Biochemist: A tyrosine sits next to a leucine on one helix of this target, with lysines close by. What is the protein, and what do we start from?

Structural biologist: It is cytochrome c-551, an electron carrier from Pseudomonadota, and the design is a helical minibinder of 84 residues. Every structure and every effect on binding here is computed, not measured.

Biochemist: The target sequence is MKTLLFTTALATLISTIPALAGSDLATSKKCMECHAVDKEVKGPSFKAIAKLYKGTDKAEARMADKIRKGGAEHWGQNAMPSAEARGVKISDAEAKKLAQWVLTH

The starting binder is DLKILIKKFKQFLKILEELKKNPKNPKLKKEVRKIYRELKRLFQKFKKQEKNYSKDDQELIRFMYHEFQDFQEEILQLQMPDVW

Folding the sequences together gives this model.
Amino acid sequence: MKTLLFTTALATLISTIPALAGSDLATSKKCMECHAVDKEVKGPSFKAIAKLYKGTDKAEARMADKIRKGGAEHWGQNAMPSAEARGVKISDAEAKKLAQWVLTH
Amino acid sequence: DLKILIKKFKQFLKILEELKKNPKNPKLKKEVRKIYRELKRLFQKFKKQEKNYSKDDQELIRFMYHEFQDFQEEILQLQMPDVW
């Protein structure tokens, strides 16, 4: 009889984690080490990214791909590093959520 | 002025996506080359005049230029090296 109460309490705690706020995801993936909302740090501000890409065809998909794979290496210029190079794991779904969140700025 | 750069940059993104769908279309290849070379000239102009712009506009120009350089890799993968 006491064992039935253990299992129900444990299951409810695991299932209630909200998937979202893009800001919480961006923090967990260490995006703010290189980006800020309204100023350039190592990379462009989220406002600058949104200003360029909001309303642009395929913008979300391009940004999600760059978030995972990074930018191309350029002569004498730093590209955005891949998630792997930064030591973070970012799924396709997480990259899409991050891209959507950036485009809201 | 900067509106022209942004407009041409967005036009370039659109035509590049159309080329990816039809990579052997000679009309699309010609349009990509034309807009790419025009953007290259505009970026050189804006970089020389960068200090005449606000800090926010300077950031946007630098960001667009980095994005433009990433597109060089996409164009190479489409076998269009004569755009350079």

How do they meet?

Structural biologist: Mainly through the binder's third helix. Its F63 lies against the target's P44, A48, I49, L52 and Y53. Its E59 hydrogen-bonds to the target's S45, while its E67 and D70 form salt bridges with the target's K66. The first helix adds contacts alongside. Both chains have an R62, so I'll say whose I mean.

Biochemist: Is the pair E59Y and L60Q favourable for binding?

Structural biologist: No, it is predicted to be unfavourable. The glutamate hydrogen-bonds to both side chain and backbone of the target's S45, whereas tyrosine only grazes the target's E40. Q60 keeps the leucine's contact with the target's K51 and gains a backbone hydrogen bond to A48, but apparently that doesn't compensate.

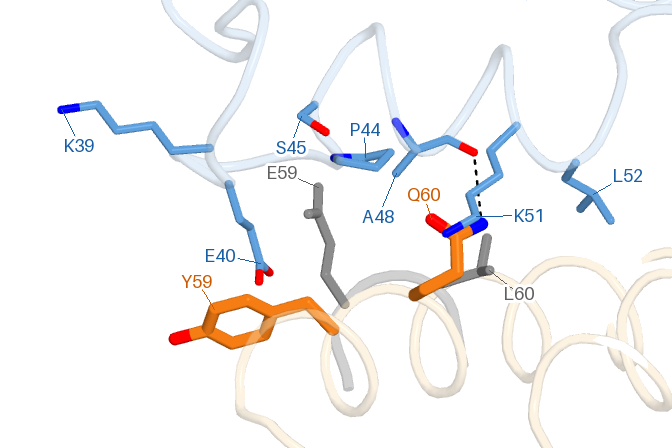
E59Y and L60Q near the target's E40, S45, A48 and K51, with old side chains grey, new ones orange and target residues blue. In every panel, a dashed line is a polar contact in that particular model; the text counts only contacts that most of the models share.

Biochemist: What's the binding outcome of K21A with D70E?

Structural biologist: No meaningful shift is predicted, so the starting design stays. Position 21, in the first helix, has no steady target contact either way. E70 preserves the salt bridge to the target's K66 and rests against G71 and A72, but loses the aspartate's hydrogen bonds to A72 and H74. Keeping the charge may be enough.

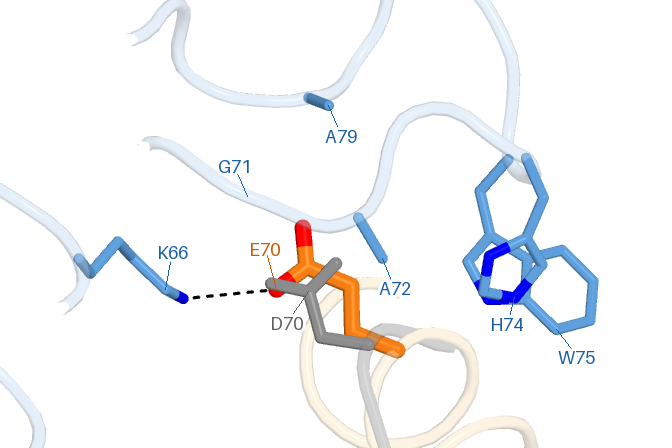
D70E beside the target's K66, G71, A72 and H74.

Biochemist: E59S with D70Y: keep or toss?

Structural biologist: Toss; predicted binding worsens. The short serine hydrogen-bonds to the target's E40 instead of S45. Tyrosine gives up the K66 salt bridge and merely brushes the target's H74. Two anchoring carboxylates go at once, so I can't divide the blame.

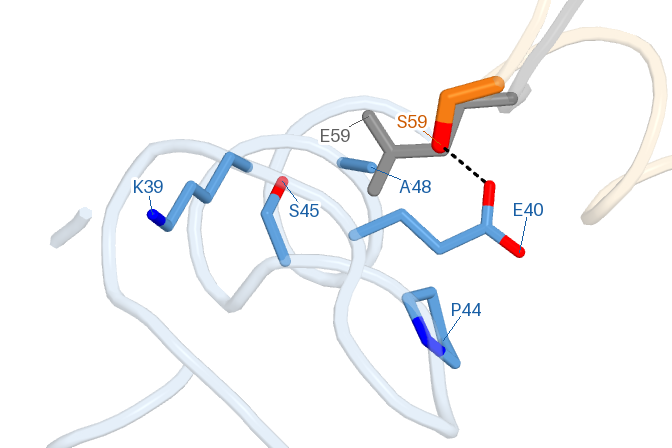
E59S with the target's E40, S45 and A48.

Biochemist: Would E59W with H66N be favourable?

Structural biologist: No, strongly unfavourable in the prediction. Tryptophan lies against the target's E40, G43 and Q77 without bonding to S45, and the salt bridge from the binder's R62 to E40 disappears. N66 gains a hydrogen bond to the target's Q77, where histidine only skimmed H74. The bulky ring may be disrupting this polar end of the interface.

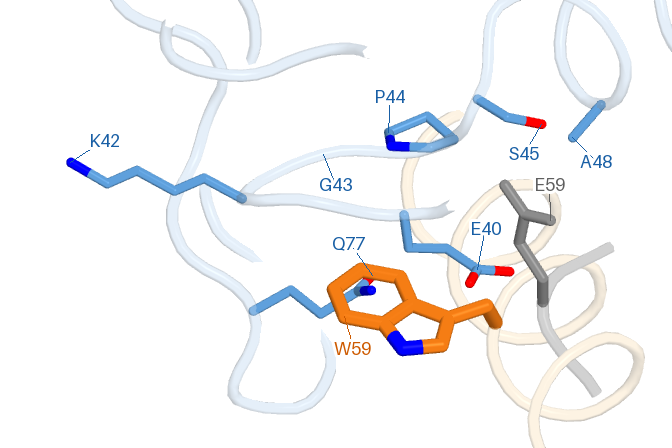
E59W among the target's E40, G43, S45 and Q77.

Biochemist: What comes of L60I together with E67I?

Structural biologist: A large reduction in predicted binding. I60 still touches the target's K51 and adds L52. Position 67 changes more: glutamate hydrogen-bonds to the target's Y53 and pairs with K66, while isoleucine can do neither and hardly reaches L52 and Y53. That loss is the likelier cause.

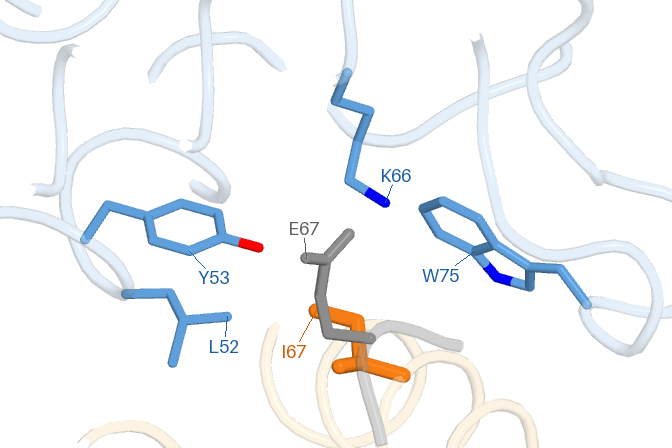
E67I facing the target's L52, Y53 and K66.

Biochemist: Do we keep or toss the binder's R62E with D70S?

Structural biologist: Toss; modelled binding falls sharply. The arginine forms a salt bridge with the target's E40, but glutamate shares that residue's charge and finds no steady partner. S70 loses the K66 bridge and retains only a faint contact with the target's A72. Removing charge pairs at separate points along the helix probably explains the drop.

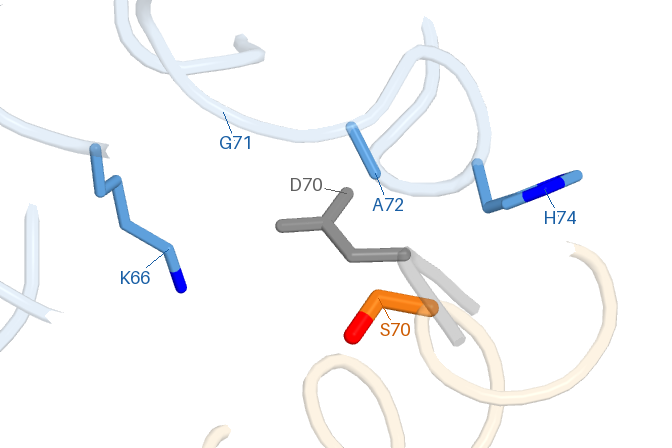
D70S near the target's K66, G71, A72 and H74.

Biochemist: Is L60Y with E74R a favourable change?

Structural biologist: No, the prediction is unfavourable. Tyrosine covers more than leucine, spanning the target's A48, K51 and L52 and bonding to the L52 backbone, yet the neighbouring E59 loses its bonds to S45. Reversing the charge at 74 breaks a salt bridge with the target's R62, leaving marginal contacts with its D65 and G70. Either replacement could be responsible.

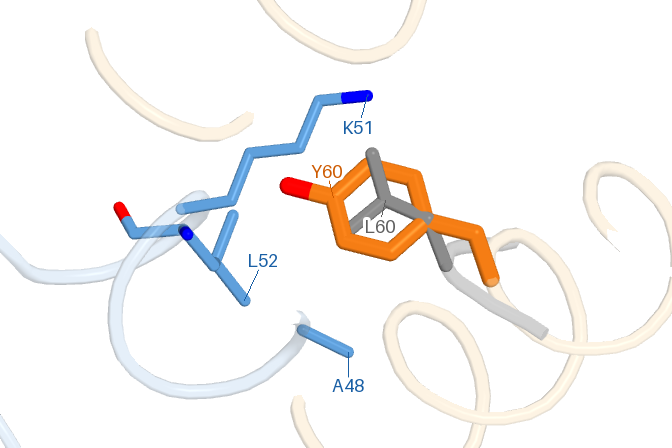
L60Y against the target's A48, K51 and L52.

Biochemist: And the outcome of E59D with D70Q?

Structural biologist: A reduction in computed binding, although both look conservative. Aspartate, one carbon shorter, misses the target's S45 and bonds to the E40 backbone, close to that residue's negative charge. Q70 hydrogen-bonds to the target's K66 but cannot form a salt bridge. I infer that reach matters at 59 and charge at 70.

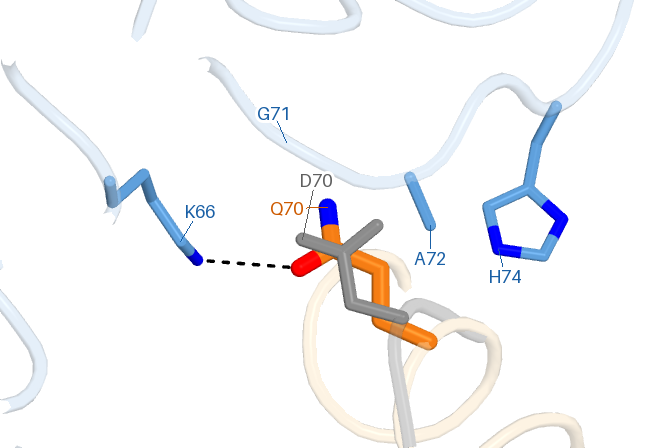
D70Q with the target's K66, G71 and A72.

Biochemist: F71L with L76Q: keep or toss?

Structural biologist: Keep; predicted binding improves, making this the best design so far. Both lie in the third helix. F71 only grazes the target's Y53 and R62, L71 grazes just that arginine, and position 76 has no steady target contact before or after. Elsewhere, the binder's K10 gains a hydrogen bond to the target's K54 backbone, and D70 loses its bond to H74. Those shifts also occur in poorer variants, so the contacts don't explain the gain.

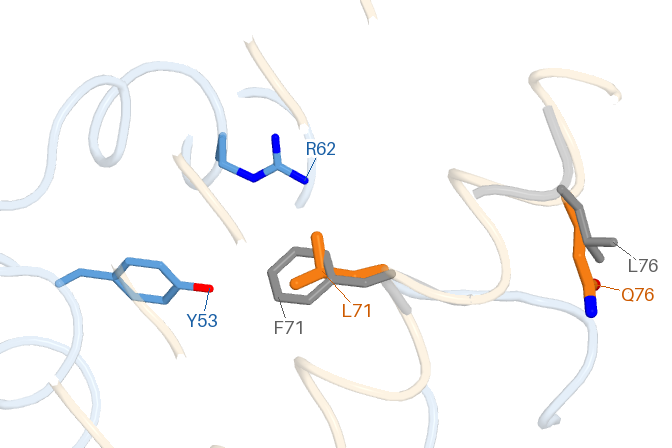
F71L and L76Q, shown with the target's Y53 and R62.

Biochemist: With those carried forward, is I6D with E67Q favourable?

Structural biologist: No, it is predicted to be much worse than the best design so far. Q67 still hydrogen-bonds to the target's Y53, but the K66 salt bridge becomes a neutral hydrogen bond. As with isoleucine, the missing charge is a plausible cause. However, D6 puts a charge in the first helix at the edge of the target's greasy L52, which I6 also just touches, and the binder's K10 loses its backbone bond.

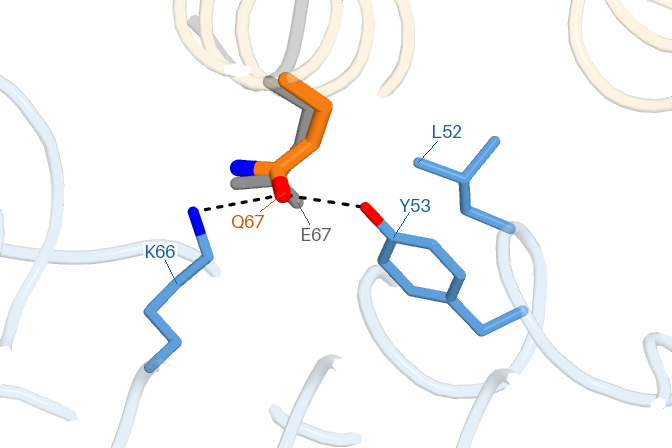
E67Q beside the target's L52, Y53 and K66.

Biochemist: What does F63M with E73D do to binding?

Structural biologist: The prediction is a reduction. Methionine still meets the target's P44, A48, I49 and L52, but loses Y53. D73 keeps the glutamate's contacts with the target's A72 and H74 and adds a hydrogen bond to H74. That points to position 63, where a flexible chain probably fills the hydrophobic patch less well than a broad ring.

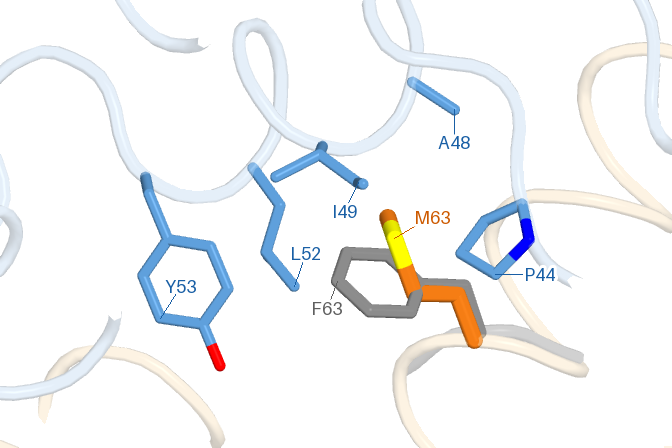
F63M amid the target's P44, A48, I49, L52 and Y53.

Biochemist: Keep or toss F63D, again with E73D?

Structural biologist: Toss; predicted binding is far worse, and the binder can't be placed reliably enough to describe its contacts. Since E73D is shared with the previous variant, the further drop belongs to aspartate versus methionine at 63. Burying a carboxylate against that hydrophobic patch would mean shedding water with little in return.

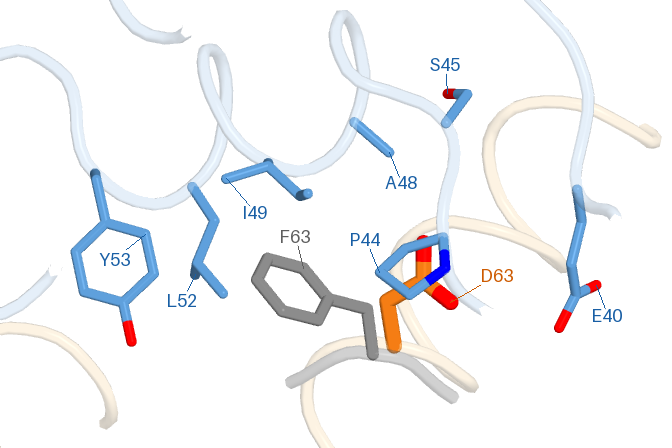
F63D with the target's P44, A48, I49, L52 and Y53.

Biochemist: Does K10R with E59F count as favourable?

Structural biologist: No, it is modelled as unfavourable. In the first helix, arginine extends the lysine's bonding from the target's K54 backbone to that of K51 and L52 too. But F59 lies against the target's E40 and P44 with no way to hydrogen-bond to S45, and the binder's F63 loses contact with Y53. Those losses seem to outweigh the added bonds.

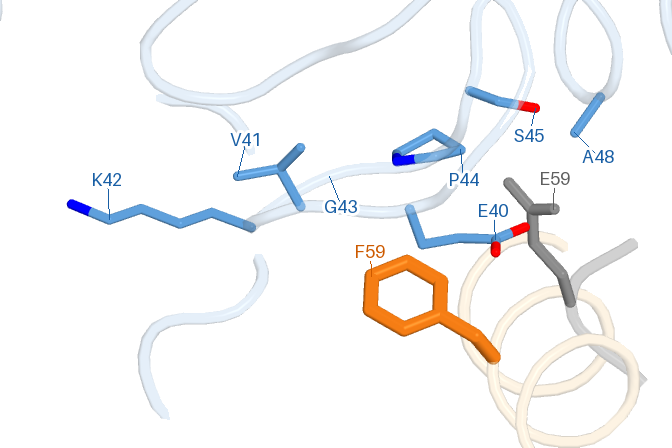
E59F near the target's E40, P44 and S45.

Biochemist: What's the outcome for I6V with F63R?

Structural biologist: A large predicted reduction, with no trustworthy arrangement of the complex. I6 only skims the target's L52, so trimming it seems the lesser change. Arginine brings a charge to the hydrophobic patch that F63 covers. Taken with aspartate, this suggests that neither sign of charge suits it.

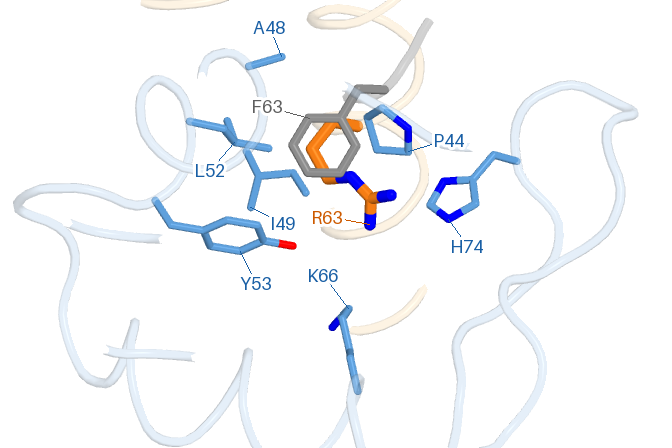
F63R with the target's P44, A48, I49, L52 and Y53.

Biochemist: F9K with L60N: keep or toss?

Structural biologist: Toss; computed binding is far worse, and again the placement is too uncertain to read. Before the replacements, F9 in the first helix rests on the target's L52, and L60 lies along K51. Making both polar presumably strips away the hydrophobic rim around F63, and might also unsettle the binder's fold.

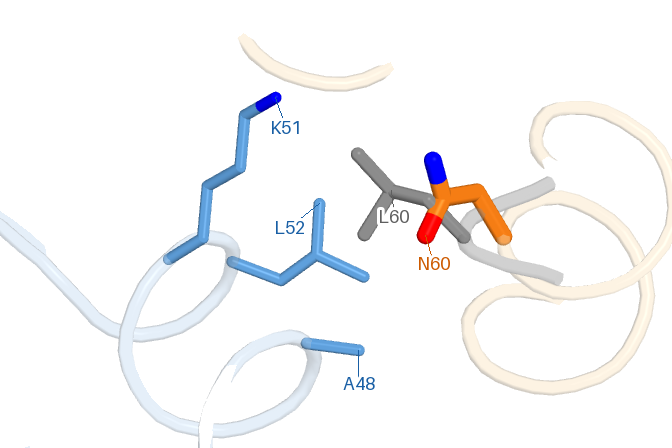
L60N near the target's A48, K51 and L52.

Biochemist: Is L13V with D70E favourable?

Structural biologist: Yes, it is predicted to be favourable, and both are carried forward. In the first helix, L13 touches the target's Y53 and R62, whereas the smaller valine touches T56. E70 keeps the K66 salt bridge and the A72 backbone bond, and adds contact with the target's G71. D70E made no clear difference alongside K21A, so the gain could come from valine, the combination or the altered background.

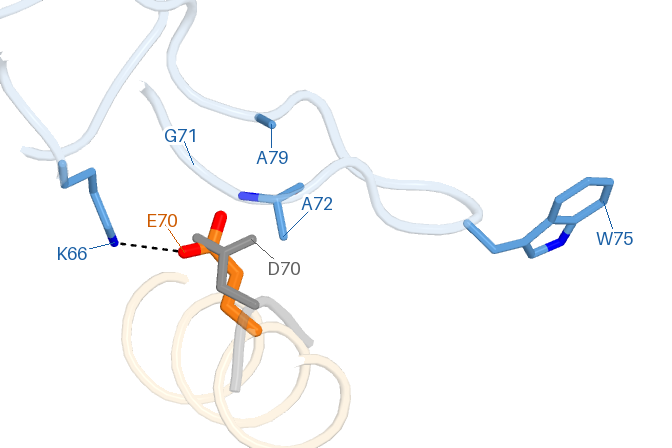
D70E beside the target's K66, G71 and A72.

Biochemist: Which design is best overall?

Structural biologist: That one, carrying L13V, D70E, F71L and L76Q. It is predicted to bind better than the start, with a confidently modelled interface. Its sequence is DLKILIKKFKQFVKILEELKKNPKNPKLKKEVRKIYRELKRLFQKFKKQEKNYSKDDQELIRFMYHEFQELQEEIQQLQMPDVW

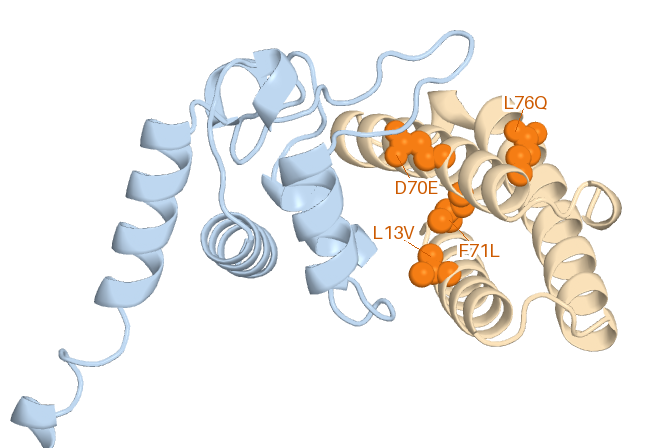
The whole final complex, target pale blue and binder pale orange, with side chains that differ from the start as orange spheres.

Biochemist: So what does this target want from a binder?

Structural biologist: The predictions favour a hydrophobic centre ringed by matched charges, though paired replacements leave most individual assignments as inferences. The centre is phenylalanine at binder position 63, covering the target's patch from P44 to Y53, with F9 and L60 alongside.

Around it, they favour glutamate at 59 to reach the target's S45, glutamate at 67 for Y53 and K66, and either acidic residue at 70 for K66. The binder's R62 complements the target's E40, and its E74 complements the target's R62. Smaller hydrophobic residues at 13 and 71, and glutamine at 76, fit the best design, though none earns separate credit.

Above all, they argue against a charge at 63. They also disfavour shortening 59 or making it aromatic, making 9 and 60 polar together, and neutralising or reversing the salt-bridging residues. Extra contacts elsewhere don't make up for those losses in these predictions.